Student: How can a small protein grip helices where greasy side chains lie among charged and polar ones? The target is the DNA repair protein RecN from Bacillales.

Target: MKDTSLEELQQALKEARDELLRRKAEKELHLRQLNETETRLKESVEHRDLLDRVRLLFQLSSDYARQQAKQQLETLVTNALKYVFGSTFRFQIELSDHGGNPTAEFYVVSKWDEQEVKNRPQDARGGGVVDIVSLALRIALMETIKPRVQGPIILDEPGKHVSEDYIVPMIEFLKSVGETFGRQIILVTHNTHLTESADSAYYVRLSSGKSEVERSRNLDNNTV

Starting 87-residue minibinder: MELDFDANKFSFVPSFDEDGEPNLNIYVLESATPEEIQAAKDEFREKMAEPGKSLKIEVHPIEEIPEDSPGSYILFYYKMYKLLEAR

In silico complex, binder last:
């Protein structure tokens, strides 16, 4: 009787000790898992905070770059308009974001006496304003694309709607552009004022179904 | 956007330092005044404000700007000029 009772007590103590050891091992495992999870959480939060700062910095820098590009283009086109038509016109760009896509809307502000009128370039009062805007924007594109493309500026019917009074200033503007950026300018046109003001002019005609080229004018006798 | 400085005098180029932290490089024209430079710094620090962290800013002469540097400035210009090609 006592021997059986002592054996039962010893077995109960062994089982209690084994359970305690098992529970201690479980606790130690859970504490390790908790610590690992807390470490990973801390690292993830730090990484997210870094990415948020990067995103904001790039967004702010992009916003300023967009405004700077806007001002550069406004200045260039306005100067072209002033060169050809005088101080009446100012070019304005309005930037917006429609459905996640950036858009740019172009306007010409005309100043007549003390009033300003804002129109789309095609609606602006004045012969050929849209032509000069288009020309200036195309030149800006050519000079700002990276890498910079070397070669002549080739223009198809530039200033088609520009009135006779402004053709000569337009040609002087184009010559100034060519000199400033070191580019030859080649025009294809029906306008005799353009051909008369060019450094060299060539007439192209069809004869018997073939194209023939005839030199019509050359200001530089030494040019080949 | 209304600014206390002439944005045409500046180019803003984000980059990363040796530790991988973002910083800002400001490239300035010689005509930019110290007051204008400080106004540009203050604008970015105000908008980037975060407790316990401040934006590292370096100022450089415009001639030091990398021509092929990646960044939102170059990407913005490219997107703008593509929009201008549309008829």
């Amino acid at each position: 009787m006592k021997d059986t009772s002592l054996e039962e007590l010893q077995q109960a103590l062994k089982e209690a000790r084994d359970e305690l050891l098992r529970r201690k091992a479980e606790k130690e495992l859970h504490l390790r898992q908790l610590n690992e999870t807390e470490t990973r959480l801390k690292e993830s939060v730090e990484h997210r905070d870094l990415l948020d700062r990067v995103r904001l910095l790039f967004q702010l820098s992009s916003d300023y770059a967009r405004q700077q590009a806007k001002q550069q283009l406004e200045t260039l086109v306005t100067n072209a308009l002033k060169y050809v038509f005088g101080s009446t016109f100012r070019f304005q760009i309005e930037l917006s974001d429609h459905g996640g896509n950036p858009t740019a809307e172009f306007y010409v502000v005309s100043k007549w006496d003390e009033q300003e009128v804002k129109n789309r370039p095609q609606d602006a009062r004045g012969g050929g304003v849209v032509d000069i805007v288009s020309l200036a924007l195309r030149i800006a594109l050519m000079e700002t694309i990276k890498p910079r493309v070397q070669g002549p500026i080739i223009l198809d019917e530039p200033g088609k709607h520009v009135s006779e009074d402004y053709i000569v200033p337009m040609i002087e503007f184009l010559k100034s552009v060519g000199e400033t950026f070191g580019r030859q300018i080649i025009l294809v046109t029906h306008n005799t004022h353009l051909t008369e003001s060019a450094d060299s002019a060539y007439y192209v005609r069809l004869s018997s179904g073939k194209s023939e080229v005839e030199r019509s004018r050359n200001l530089d006798n030494n040019t080949v | 956007m209304e600014l206390d400085f002439d944005a045409n005098k500046f180019s803003f180029v984000p980059s990363f330092d040796e530790d991988g932290e973002p910083n800002l490089n400001i490239y300035v024209l010689e005509s930019a005044t110290p007051e204008e430079i400080q106004a540009a710094k203050d604008e970015f620090r105000e908008k980037m404000a975060e407790p316990g962290k401040s934006l590292k800013i370096e100022v450089h002469p415009i001639e030091e700007i990398p021509e092929d540097s990646p960044g939102s400035y170059i990407l913005f210009y490219y997107k703008m000029y593509k929009l201008l090609e549309a008829r």

Tutor: It must cover nonpolar surface without stranding polar groups. All structures and outcomes here are computed predictions, not measurements.

Student: Take the binder edits p.Glu21Trp + p.Phe76Leu. Glu21 forms a salt bridge with target Arg53; Phe76 has no steady partner.

Tutor: The variant greatly underperforms the start in silico, with no reliable pose. Losing the charge pair may matter, but either edit could be responsible.

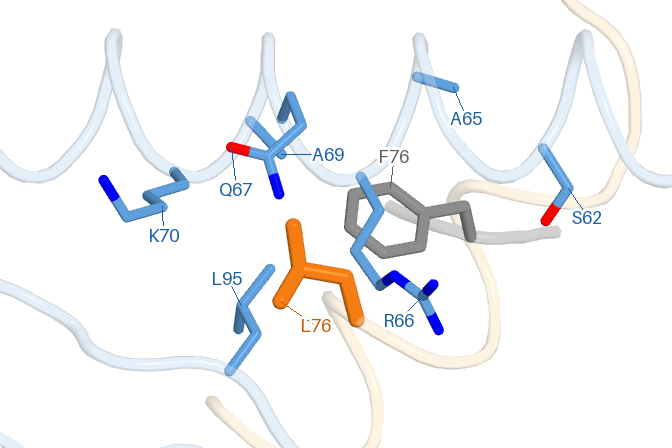
Edit p.Phe76Leu near target Ala65, Arg66 and Leu95, with the old side chain gray, the new orange and target residues blue. Each close-up shows one of several predicted models, with close polar atoms joined by dashes; the text counts only contacts that most of the models share.

Student: And p.Pro14Leu? This first-strand proline rests against target Leu57, Phe58 and Ser61.

Tutor: It also underperforms by far and cannot be placed confidently. Proline's compact ring or backbone constraint probably suits this patch.

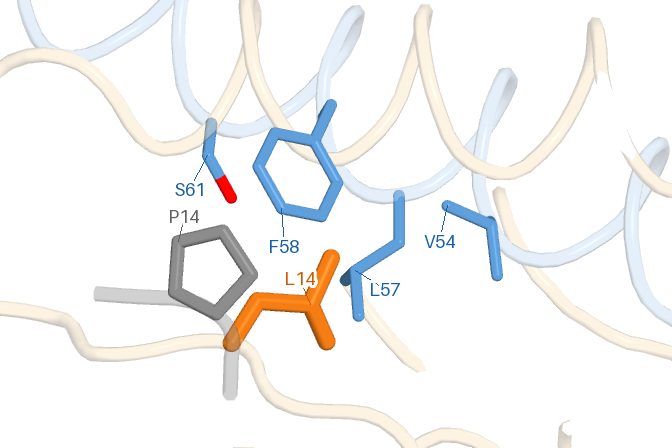
Edit p.Pro14Leu beside target Leu57, Phe58 and Ser61.

Student: What about p.Leu84Phe, in the second helix, where leucine makes no consistent contact?

Tutor: It ties with the start and is set aside. The ring reaches target Leu76, Asn79, Ala80, Tyr83 and Phe173, so added contacts need not bring improvement.

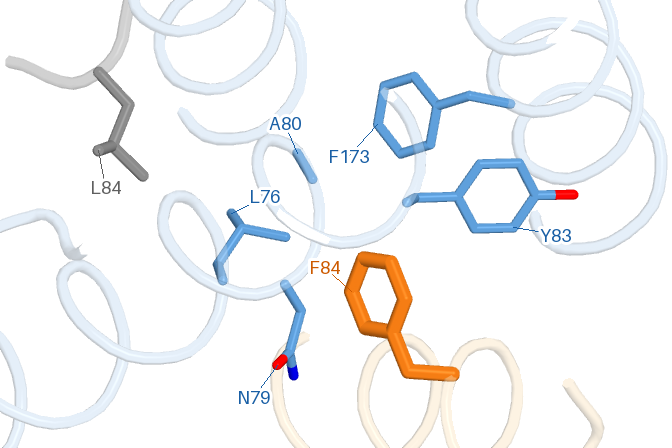
Edit p.Leu84Phe among target Leu76, Tyr83 and Phe173.

Student: Consider p.Leu24Ala + p.Glu50His. Second-strand Leu24 touches target Leu57, and loop residue Glu50 pairs with target Arg53.

Tutor: This underperforms heavily, leaving the pose uncertain. Lost nonpolar bulk, a lost salt bridge or both could explain it.

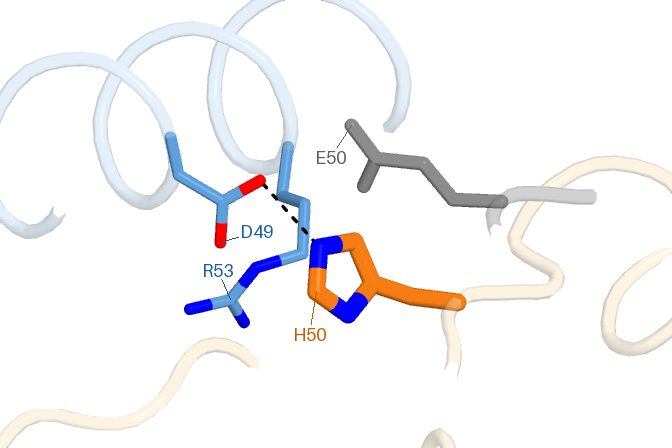
Edit p.Glu50His near target Asp49 and Arg53.

Student: How does p.Ala7Ile fare? That loop alanine only grazes target Gln68 and Gln71.

Tutor: It outperforms the start in silico and becomes the best design so far. Ile7 lies against target Gln67, Gln68 and Gln71, with a backbone hydrogen bond to Gln68, although binder Phe5 leaves target Tyr64. The larger side chain plausibly covers the glutamines' methylene groups.

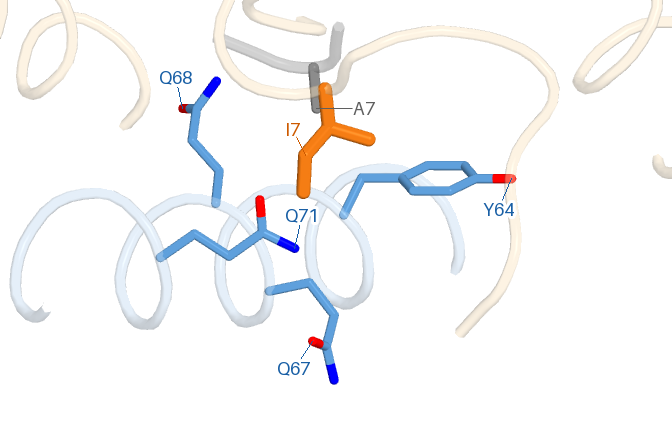
Edit p.Ala7Ile beside target Gln67, Gln68 and Gln71.

Student: What of p.Pro14Tyr, at the proline facing target Leu57, Phe58 and Ser61?

Tutor: It underperforms the best design so far by a wide margin, without a dependable pose. Like leucine, tyrosine may crowd the patch or free the backbone.

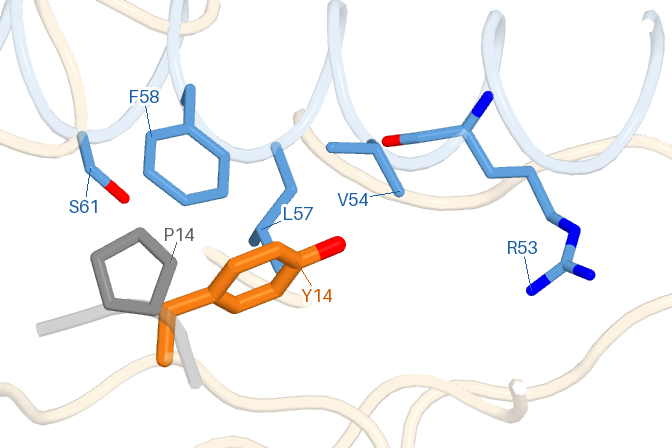
Edit p.Pro14Tyr near target Leu57, Phe58 and Ser61.

Student: And p.Tyr77His + p.Arg87Val? Helical Tyr77 meets target Gln72; terminal Arg87 touches target Tyr83 and hydrogen-bonds to Ser176.

Tutor: The result is about level, and neither is kept. His77 moves to target Gln68, while Val87 just brushes target Asn79 and Phe173. The old contacts may be dispensable, or the edits may offset each other.

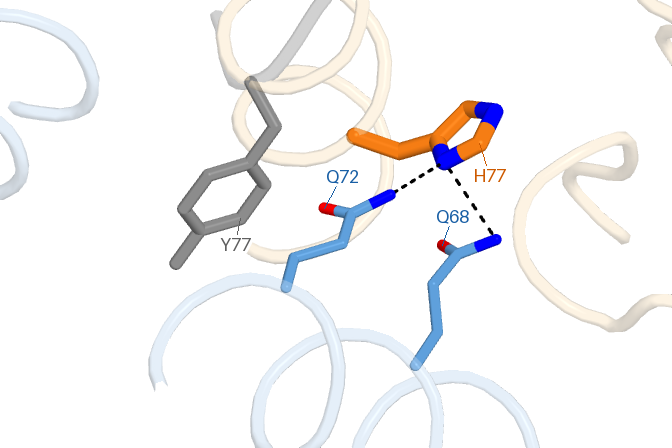
Edit p.Tyr77His beside target Gln68 and Gln72.

Student: Then p.Glu21Asp, shortening the second-strand acid paired with target Arg53?

Tutor: It performs about the same, so Glu21 stays. Asp21 loses the salt bridge and only skims target Leu50, suggesting that this bridge is not essential.

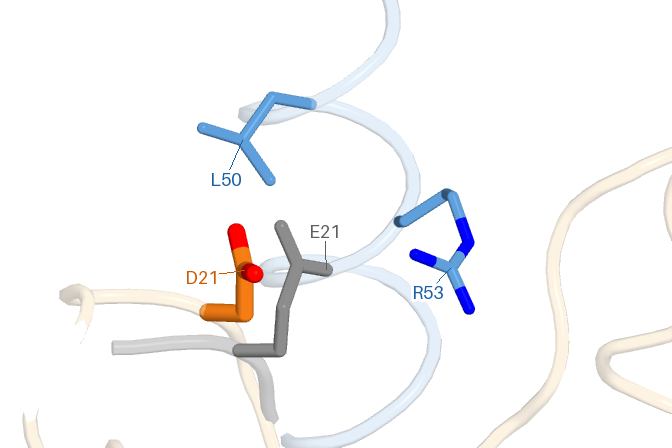
Edit p.Glu21Asp near target Leu50 and Arg53.

Student: How about p.Tyr73Asn + p.Leu84Phe in the second helix? Tyr73 now touches target Thr144, and Leu84 meets target Asn79, Tyr83 and Phe173.

Tutor: Together they outperform the best design so far, and both carry forward. Asn73 keeps its contact and hydrogen-bonds to target Lys146; Phe84 adds target Leu76 and Ala80. Phe84 alone ties in the starting background, which hints at a role for Asn73 without isolating it.

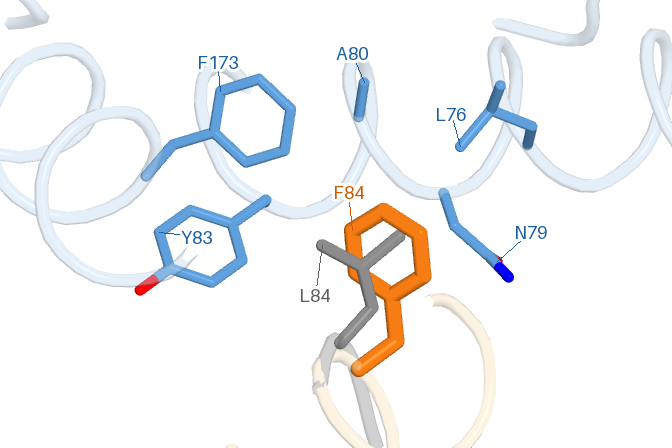
Edit p.Leu84Phe among target Leu76, Ala80 and Phe173.

Student: Take p.Asn8Asp + p.Ile74Ser. Loop residue Asn8 hydrogen-bonds to target Gln71 and touches Gln72; helical Ile74 grazes target Gln68.

Tutor: The pair underperforms severely in silico. Both new residues hydrogen-bond to target Gln72, but binder Asn73 loses its bond to target Lys146. Serine may unsettle the helix, though the added charge could also contribute.

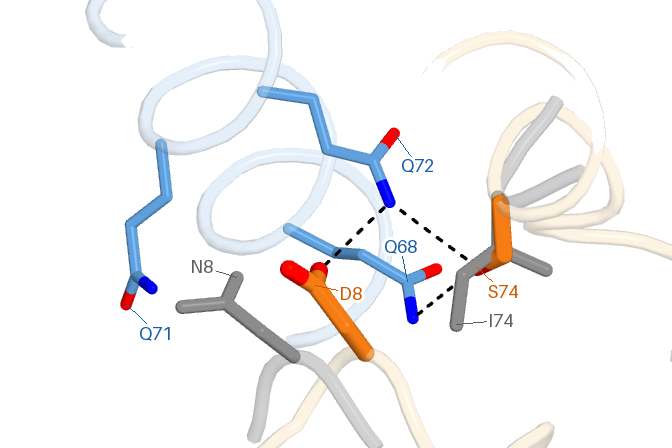
Edits p.Asn8Asp + p.Ile74Ser near target Gln68, Gln71 and Gln72.

Student: And p.Tyr77Gln? The ring currently lies against target Gln72 and Leu73.

Tutor: That underperforms. Gln77 retains only Gln72, and binder Phe76 and Met80 lose target Ile139 and Phe173, respectively. A ring here may help seat the helix.

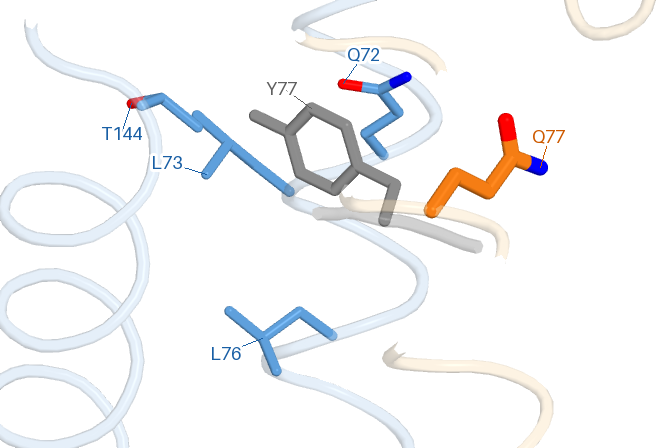
Edit p.Tyr77Gln beside target Gln72 and Leu73.

Student: What happens with p.Ser72Gly? This second-helix serine hydrogen-bonds to target Lys146.

Tutor: The variant underperforms in silico. Glycine hardly reaches the lysine, and binder Asn73 loses its bond there too. The missing hydroxyl and extra flexibility are plausible causes.

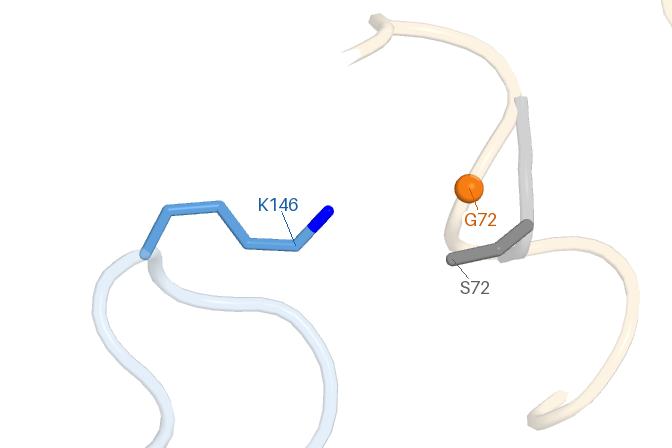
Edit p.Ser72Gly beside target Lys146.

Student: Consider p.Asp68Tyr, at a loop position in faint contact with target Lys146.

Tutor: It underperforms too. Tyr68 meets target Ala65 and hydrogen-bonds to target Gln68, but the binder shifts, and its Ser72 and Asn73 lose their bonds to Lys146. The trade appears unfavorable.

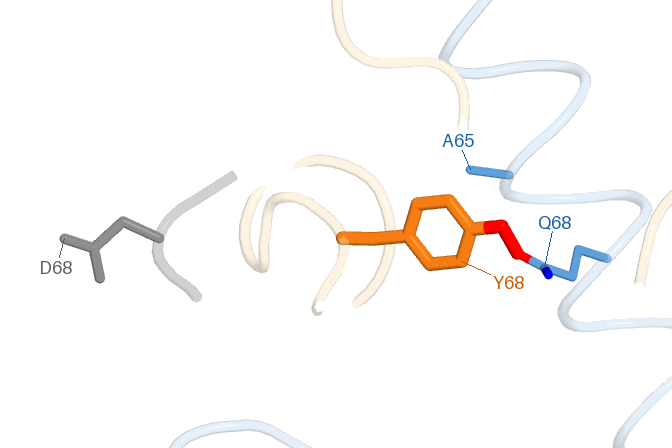
Edit p.Asp68Tyr near target Ala65 and Gln68.

Student: What about p.Phe12Ala? This first-strand ring sits against target Tyr64.

Tutor: It underperforms drastically, and no trustworthy pose emerges. Alanine presumably cannot replace the aromatic packing, which may also support the binder's fold.

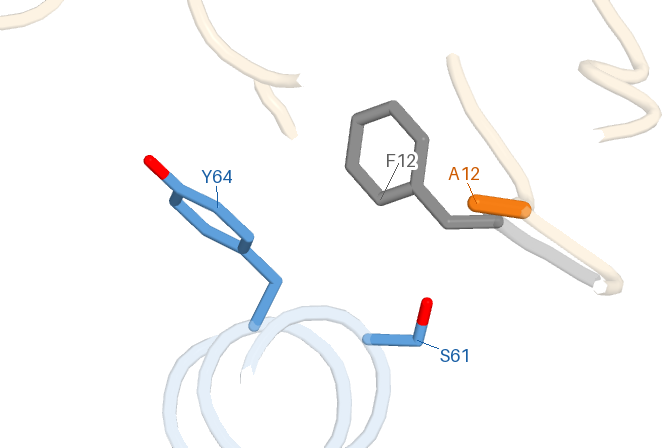
Edit p.Phe12Ala beside target Ser61 and Tyr64.

Student: And p.Ser31Asp, at a loop residue with no stable target contact?

Tutor: It outperforms the best design so far in silico and is kept. Asp31 has no steady partner either. Binder Met1 gains target Gln67 and binder Lys79 gains target Thr180, but the contacts offer no direct explanation.

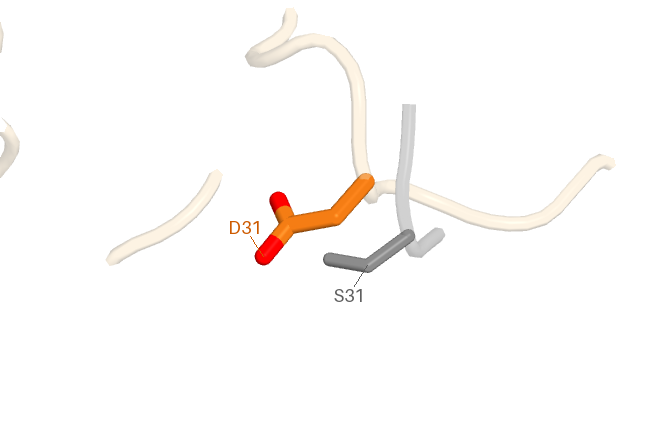
Edit p.Ser31Asp, with no target residue close enough to draw.

Student: How does p.Leu83Val do? This second-helix leucine touches target Ser176 and Val177.

Tutor: It underperforms. Val83 adds target Phe173 and Thr180, yet binder Lys79 loses Thr180 and binder Phe84 loses target Tyr83. Beta-branched valine may suit the helix less well.

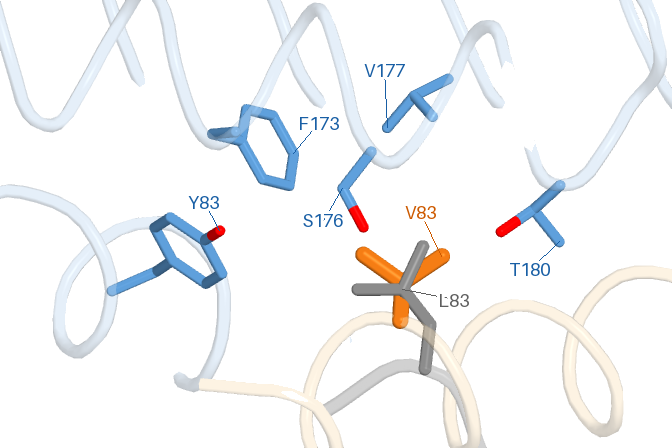
Edit p.Leu83Val among target Phe173, Ser176, Val177 and Thr180.

Student: Which design is best overall?

Tutor: The one carrying p.Ala7Ile + p.Ser31Asp + p.Tyr73Asn + p.Leu84Phe. It far outperforms the start in silico, with a confidently predicted interface.

Its sequence: MELDFDINKFSFVPSFDEDGEPNLNIYVLEDATPEEIQAAKDEFREKMAEPGKSLKIEVHPIEEIPEDSPGSNILFYYKMYKLFEAR

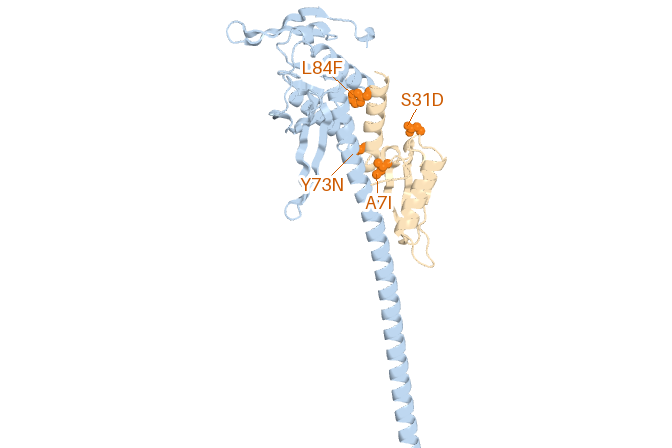
The final complex, with the target pale blue, the binder pale orange and side chains differing from the start as orange spheres.

Student: So what does this target want from a binder?

Tutor: The predictions favor two largely nonpolar patches with polar edges. In one, compact Pro14 and aromatic Phe12 join binder Phe16, Leu24, Phe44 and Met48 over the target stretch from Val54 to Tyr64. Nearby, a bulky aliphatic residue at binder position 7 covers target glutamines.

In the other, binder Phe76, Tyr77, Met80 and Phe84 surround target Leu76, with leucine preferred to valine at binder position 83. Small polar residues at binder positions 72 and 73 hydrogen-bond to target Lys146. Away from the interface, binder Asp31 is favored for unclear reasons.

The predictions disfavor enlarging Pro14, removing the ring from Phe12 or Tyr77, and gaining contacts at the expense of the bonds to Lys146.